The target is a winged helix-turn-helix domain-containing protein from Gammaproteobacteria.

Target sequence: ITLPRAAYEMLVAFVTNPGEILSRERLLRMLSARRVDNPDLRTVDVLIRRLRHKLRADLLVTQHGEGYFLAADVY

Starting antibody Fv, numbered sequentially along each chain: VH: QVQLVQSGAEVKKPGSSVKVSCKASGGTLRGYSVSWVRQAPGQGLEWMGGIAVIAGRTNYAQKFQGRVTITADESSAYMELSSLRSEDTAVYYCATIPTNTDAEAFDYWGQGTLVTVSS VL: DIQMTQSPSTLSASVGDRVTITCRASQNVYDILAWYQQKPGKAPNLLIYKADNLYTGVPSRFSGSGSGTEFTLTISSLQPDDLATYYCQQGFRGTTFGQGTKVEVK

This is the structural model for those sequences.
């Protein structure tokens, strides 16, 4: 599966931090540090949506008011 | 479309606990986070905490940390509040957020459950 | 905690009036801001999410704007059915509601 560079970097962040909640701010900082685009919170939302499309729908979970995490309920 | 039906009104004594239920009708809670929001008489809305149903992962408002327990399965969510005081008298709502959106906004609400705490 | 302050606390307006309610956040919440309508004795209903997105089934006279720390809810032409209390809510870090704005229709 081919991903845009920004989406790939975000996927790596989730995979290397399994079960950890990654906040929107943390994800935004990661994108800004890479100088991928002029990222804003909308950029984070778009990339999350793209990852959900490529992954199983319920694998990348929103923890309300905190951020996103990779769920381990792939049974 | 999910509909949320809550358990009936309760009258409790100070120091006791209450457990309010929220049942999904016409669907499942699996695709949702469920939060509990309360409203004291004549007052505004106060978020208490929530649960990402698929993972069973909870988060709580600091004010209620240690007194509130939220649980859920695919059909129902529950909120238990312990060490009740008169200021806990309120209507308690359950409300959902779909896990497939970035909105962080409550789209479905239960009808509310009045909990009255009096001696 | 991020505090949400609404103004005004109460307003009274005539049918057909343009009504504006303001919500201020104590720190940047980006666009993670929702608006709710609550009628007496009823649960709140979602009106606006992500600052300016109209929720399904909500009349088009409702609109939202703003980002960062200042947000507005606008009712372009007030109707009798709009008698309610309105709340803003941030979901960027934790969850907090504004204290509410009671709208009375003359």
């Amino acid at each position: 599966i081919t991903l845009p560079r920004a989406a790939y970097e975000m996927l790596v962040a989730f995979v290397t931090n399994p079960g950890e909640i990654l906040s929107r701010e943390r994800l935004l900082r990661m994108l800004s540090a890479r100088r991928v685009d002029n990222p804003d919170l909308r950029t984070v939302d778009v990339l999350i949506r793209r990852l959900r499309h490529k992954l199983r729908a319920d694998l990348l979970v929103t923890q309300h008011g905190e951020g996103y995490f990779l769920a381990a309920d792939v049974y | 479309q999910v509909q949320l039906v809550q358990s009936g009104a309760e009258v409790k004594k100070p120091g006791s606990s209450v457990k309010v239920s929220c049942k999904a009708s016409g669907g499942t809670l699996r695709g949702y986070s469920v939060s509990w929001v309360r409203q004291a008489p004549g007052q505004g809305l106060e978020w208490m905490g929530g649960i990402a149903v698929i993972a069973g992962r909870t988060n709580y408002a600091q004010k209620f940390q240690g007194r509130v327990t939220i649980t859920a399965d695919e059909s129902s969510a529950y909120m238990e509040l312990s060490s009740l005081r008169s200021e806990d008298t309120a209507v308690y709502y359950c409300a959902t957020i779909p896990t497939n959106t970035d909105a962080e906004a409550f789209d479905y609400w239960g009808q509310g459950t009045l909990v009255t705490v009096s001696s | 905690d991020i505090q949400m302050t609404q103004s005004p606390s109460t307003l009274s307006a005539s049918v057909g009036d343009r009504v504006t309610i303001t919500c201020r956040a104590s720190q940047n919440v980006y666009d993670i801001l929702a608006w709710y309508q609550q009628k007496p004795g009823k649960a709140p209903n979602l009106l606006i999410y992500k600052a300016d997105n109209l929720y399904t089934g909500v009349p088009s006279r409702f609109s939202g704007s703003g980002s960062g720390t200042e947000f507005t809810l606008t009712i372009s032409s007030l109707q009798p059915d709009d008698l309610a209390t309105y709340y803003c809510q941030q979901g960027f870090r934790g969850t907090t509601f504004g204290q509410g704005t009671k709208v009375e229709v003359k």

All structures and binding effects here are computed rather than measured, and may be mistaken.

Imagine a variant that differs from the start only by VH D102->E and VL Y30->S. How would its affinity compare?

Prediction: Much higher, and it becomes the current lead. In CDR-H3, E102 keeps the salt bridge to target R49, adds one to R52 and reaches I48 and Y68, plausibly through its extra length. In CDR-L1, serine retains target L41 but loses L28. Neither mutation can be credited alone.

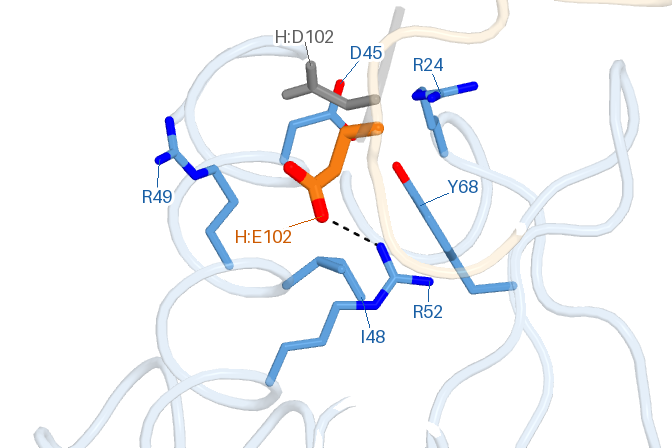
VH D102->E among target R24, D45, I48, R49, R52 and Y68, with the old side chain gray, the new orange and the target blue. The close-ups each come from a single predicted structure, whose polar contacts are dashed; the discussion ignores those that don't recur across predictions.

How would you characterise the effect of VL N28->Y?

Prediction: Impaired binding. This CDR-L1 asparagine only grazes target L41, whereas tyrosine rests against it. The added contact does not explain the decline.

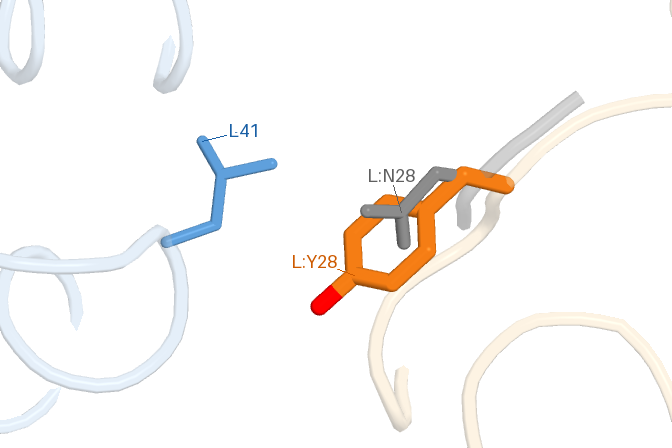
VL N28->Y beside target L41.

Would VH T99->V disrupt binding?

Prediction: No, binding looks undisturbed, and the lead keeps threonine. Both CDR-H3 residues touch target V61 and hydrogen-bond to R52 and T62 through their backbone, so the hydroxyl seems dispensable.

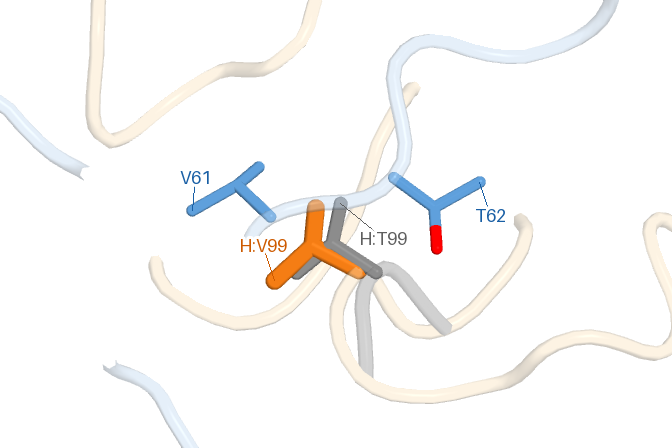
VH T99->V beside target V61 and T62.

What is the expected outcome of VH I97->T with VL S30->Y?

Prediction: Probably greatly diminished binding. VH 97 still touches target H64, and the restored VL tyrosine still touches target L41. A less hydrophobic neighbour for H64 or renewed bulk in CDR-L1 could be responsible, but the contacts do not settle it.

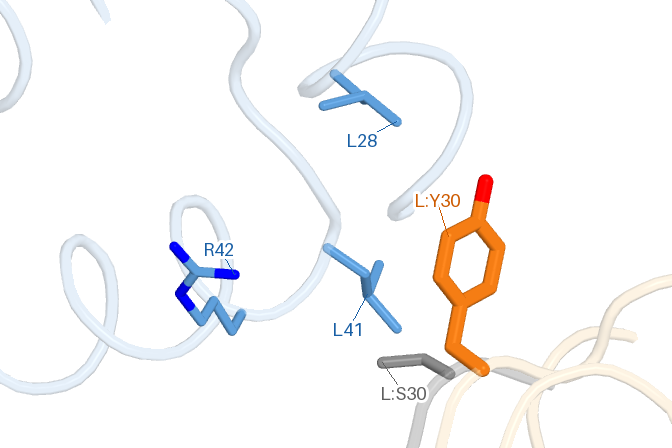
VL S30->Y near target L28, L41 and R42.

Assume VH T99->E and VH E104->T are introduced. Does binding drop?

Prediction: Yes, it is expected to drop. VH 99 loses its hold on target R52, V61 and T62. VH T104 still hydrogen-bonds to target H64 but, shorter and uncharged, gives up the R24 salt bridge and the bond to the G65 backbone. Either CDR-H3 loss could matter.

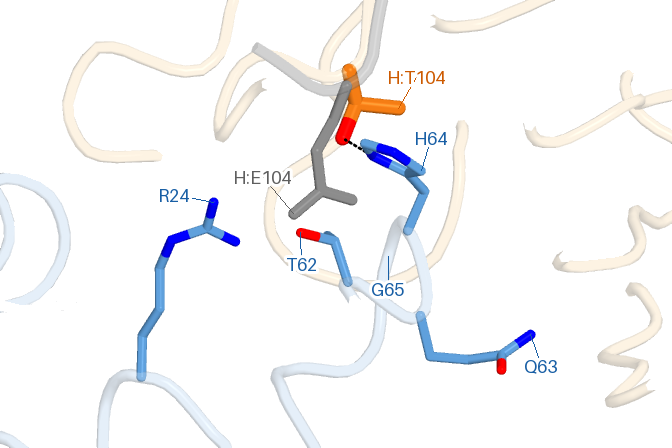
VH E104->T near target R24, T62, H64 and G65.

Does VL T95->Q bring stronger binding than the current lead's?

Prediction: No, modelled binding weakens. This CDR-L3 threonine lies against target H64 and hydrogen-bonds to it. Glutamine only skims H64 and G65, and framework VH W47 also loses H64, suggesting that the longer polar side chain fits poorly.

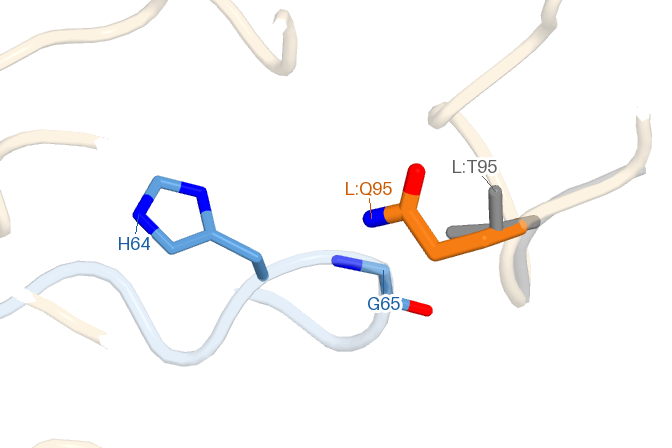
VL T95->Q beside target H64 and G65.

Picture the current lead with VL G91->T and VL T95->A. How would its affinity compare?

Prediction: Lower than the lead's. VL 91, previously in marginal contact, gains a backbone hydrogen bond with target G65. However, alanine lets go of target H64, as do VH W47 and F106. Loosening this cluster may outweigh the new bond.

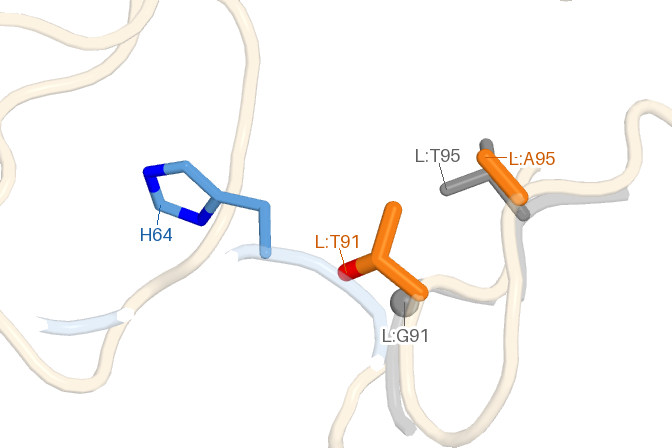
VL G91->T and T95->A around target H64.

What happens to binding with VH T58->M and VL G91->F?

Prediction: It is impaired. VH 58 hardly reaches target Q63 either way. Phenylalanine meets target H64 and bonds to G65 through its backbone, but VH T101 and E102 lose backbone hydrogen bonds to target T62 and R24, respectively. The ring may be displacing CDR-H3.

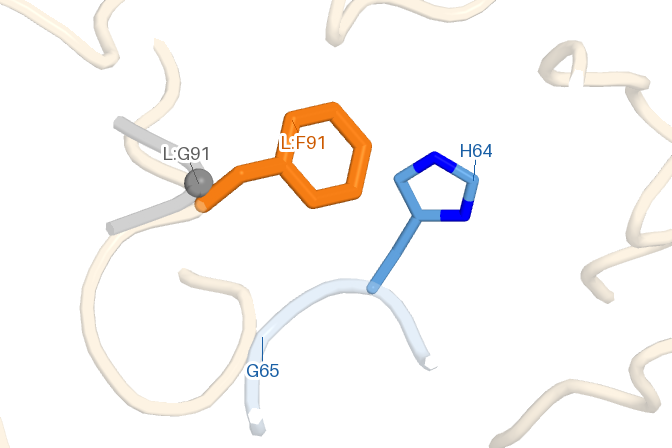
VL G91->F beside target H64 and G65.

Would VH A55->W with VH E104->H disrupt binding?

Prediction: Yes, severely. In CDR-H2, tryptophan adds target V61 to alanine's contact with F69. Histidine replaces the salt bridge to target R24 with a hydrogen bond and drops the hydrogen bonds to H64 and G65. Losing the carboxylate is a plausible cause, though tryptophan's bulk may contribute.

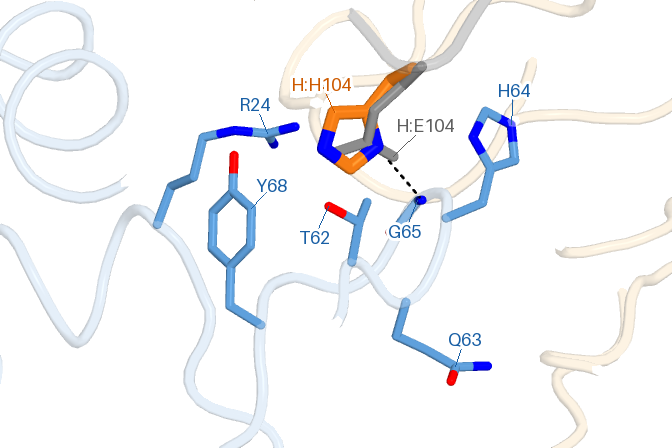
VH E104->H near target R24, H64, G65 and Y68.

What should we expect from VL F92->M with VL T95->L?

Prediction: Probably unchanged binding, so the lead stays. Methionine keeps target R24 and L41 but loses E25. Leucine gives up the hydrogen bond to target H64 yet stays against it, unlike glutamine or alanine. Close contact may therefore matter more at VL 95 than the bond.

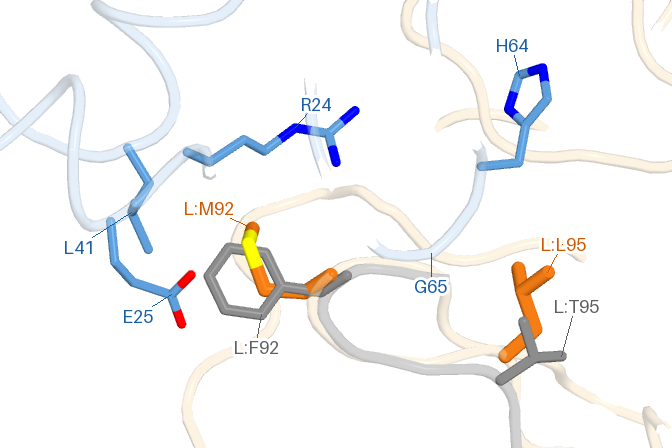
VL F92->M and T95->L near target R24, E25, L41 and H64.

Suppose VH A52->R is introduced. Is binding predicted to fall?

Prediction: No, it stays level, and the mutation is not kept. Where this CDR-H2 alanine scarcely meets target Q63, arginine hydrogen-bonds to it and touches V61 and F69. Losses nearby may offset this: VH A55 leaves target F69, and VH R57 loses its bond to target G19, though it gains a salt bridge to E66.

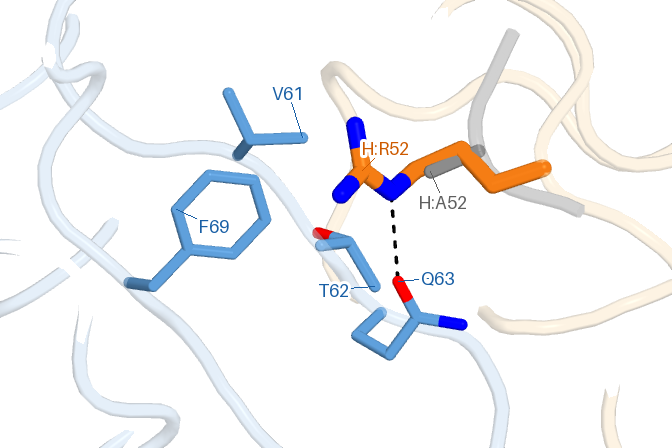
VH A52->R near target V61, Q63 and F69.

Does VL G94->L strengthen binding?

Prediction: Yes, computed binding is stronger, and this variant becomes the current lead. The backbone hydrogen bond to target G65 persists, while VH N59 loses its bond to target Q63. The contacts do not explain the gain; perhaps replacing flexible glycine steadies CDR-L3.

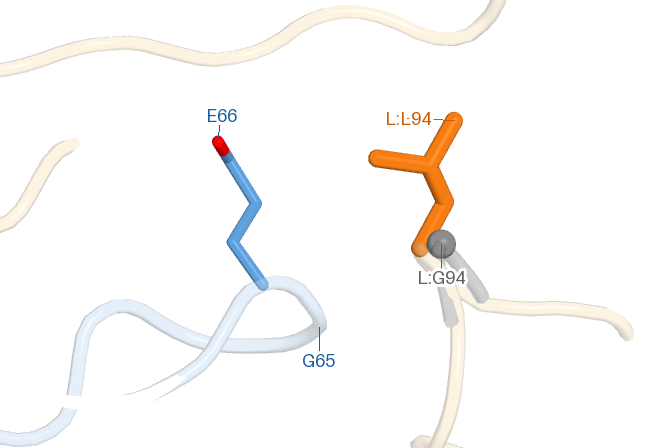
VL G94->L beside target G65 and E66.

Imagine adding VL G91->R and VL R93->T to this lead. How would affinity compare?

Prediction: Far lower. VL 93 loses its salt bridge to target E25. The new arginine presses against target H64, while VH W47 and F106 lose touch with it. Crowding at VL 91 would fit all three replacements of that glycine, although none is tested alone.

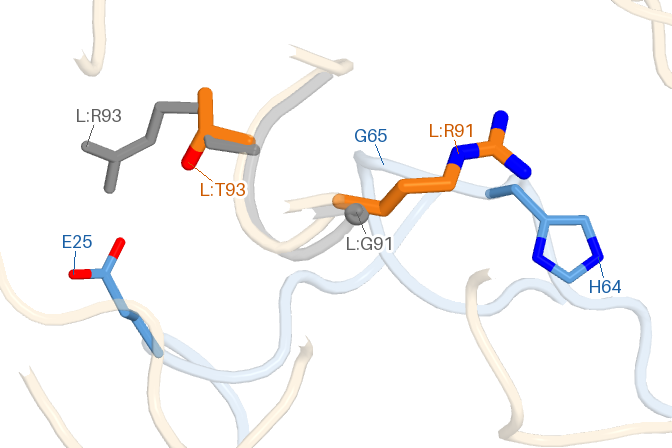
VL G91->R and R93->T near target E25, H64 and G65.

How would you describe binding after VH T99->S and VL F92->W?

Prediction: Strongly impaired. Serine preserves the backbone hydrogen bonds but loses target V61, which branched threonine and valine both touch. Tryptophan meets target R24, E25 and L41 just as phenylalanine does. The missing methyl group, the larger ring or both could be at fault.

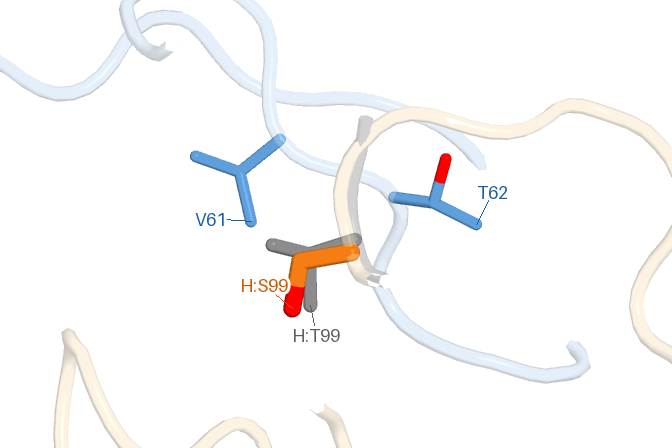
VH T99->S beside target V61 and T62.

Would VH A52->T with VL R93->Y disrupt binding?

Prediction: No, it enhances binding, and both mutations enter the current lead. Threonine turns a glancing contact with target Q63 into a hydrogen bond and touches F69, without dislodging VH A55 as arginine does. Tyrosine gives up the salt bridge to target E25 and merely brushes G65. The new contacts are mainly threonine's, but the gain belongs to the pair.

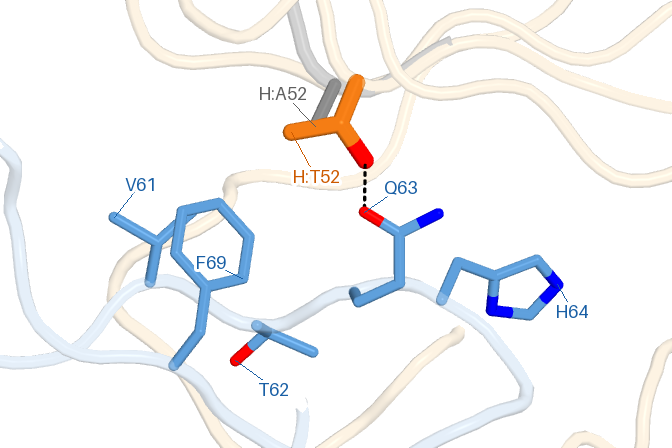
VH A52->T near target V61, Q63 and F69.

What is the likely outcome of VH T52->A with VL D31->N?

Prediction: Probably much weaker binding. Alanine surrenders the bond to target Q63 and the contact with F69. Asparagine removes a negative charge near target D45, which might seem helpful, but contact with R42 fades and VL K50 loses its salt bridge to D45. Either mutation could be costly.

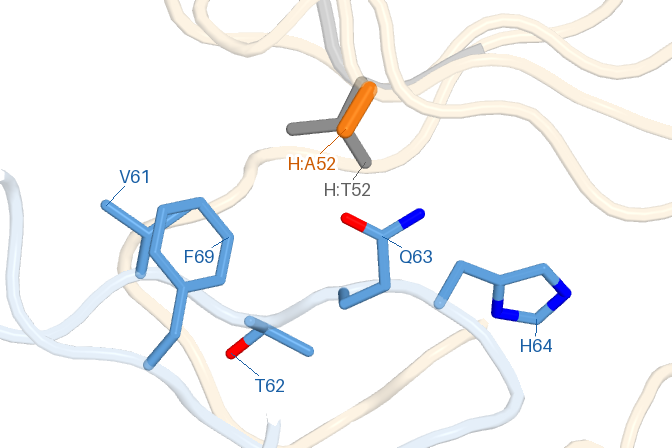
VH T52->A near target V61, Q63 and F69.

The best design overall carries VH A52->T and D102->E with VL Y30->S, R93->Y and G94->L. It is predicted to bind far better than the start, with a confidently modelled interface.

Final sequence: VH: QVQLVQSGAEVKKPGSSVKVSCKASGGTLRGYSVSWVRQAPGQGLEWMGGITVIAGRTNYAQKFQGRVTITADESSAYMELSSLRSEDTAVYYCATIPTNTEAEAFDYWGQGTLVTVSS VL: DIQMTQSPSTLSASVGDRVTITCRASQNVSDILAWYQQKPGKAPNLLIYKADNLYTGVPSRFSGSGSGTEFTLTISSLQPDDLATYYCQQGFYLTTFGQGTKVEVK

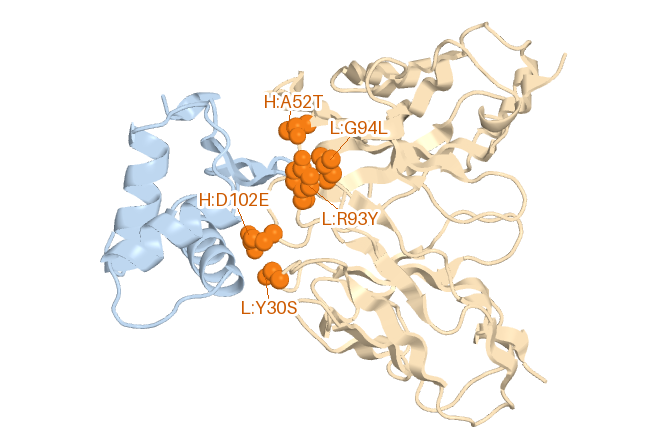
The final complex, with the target pale blue, the binder pale orange and side chains that differ from the start as orange spheres.

The predictions favor a binder that grips target V61 through G65 and offers acidic side chains to the nearby arginines. In CDR-H3, that means glutamate at VH 102 for target R52, glutamate at VH 104 for target R24 and H64, and a small branched residue at VH 99 against target V61. In CDR-H2, threonine at VH 52 appears to suit target Q63 and F69.

Around target H64 and G65, the favored residues are isoleucine at VH 97, glycine at VL 91, leucine at VL 94 and threonine, or possibly leucine, at VL 95. Near target L41 to D45, they are VL S30, D31 and K50, with phenylalanine or perhaps methionine at VL 92.

The predictions disfavor tyrosine at VL 28 and glutamine at VL 95. Less certainly, since the evidence comes from paired mutations, they argue against replacing VH E104, enlarging VL G91 or placing tryptophan at VL 92. Added contacts tend not to help when neighbouring residues lose their own.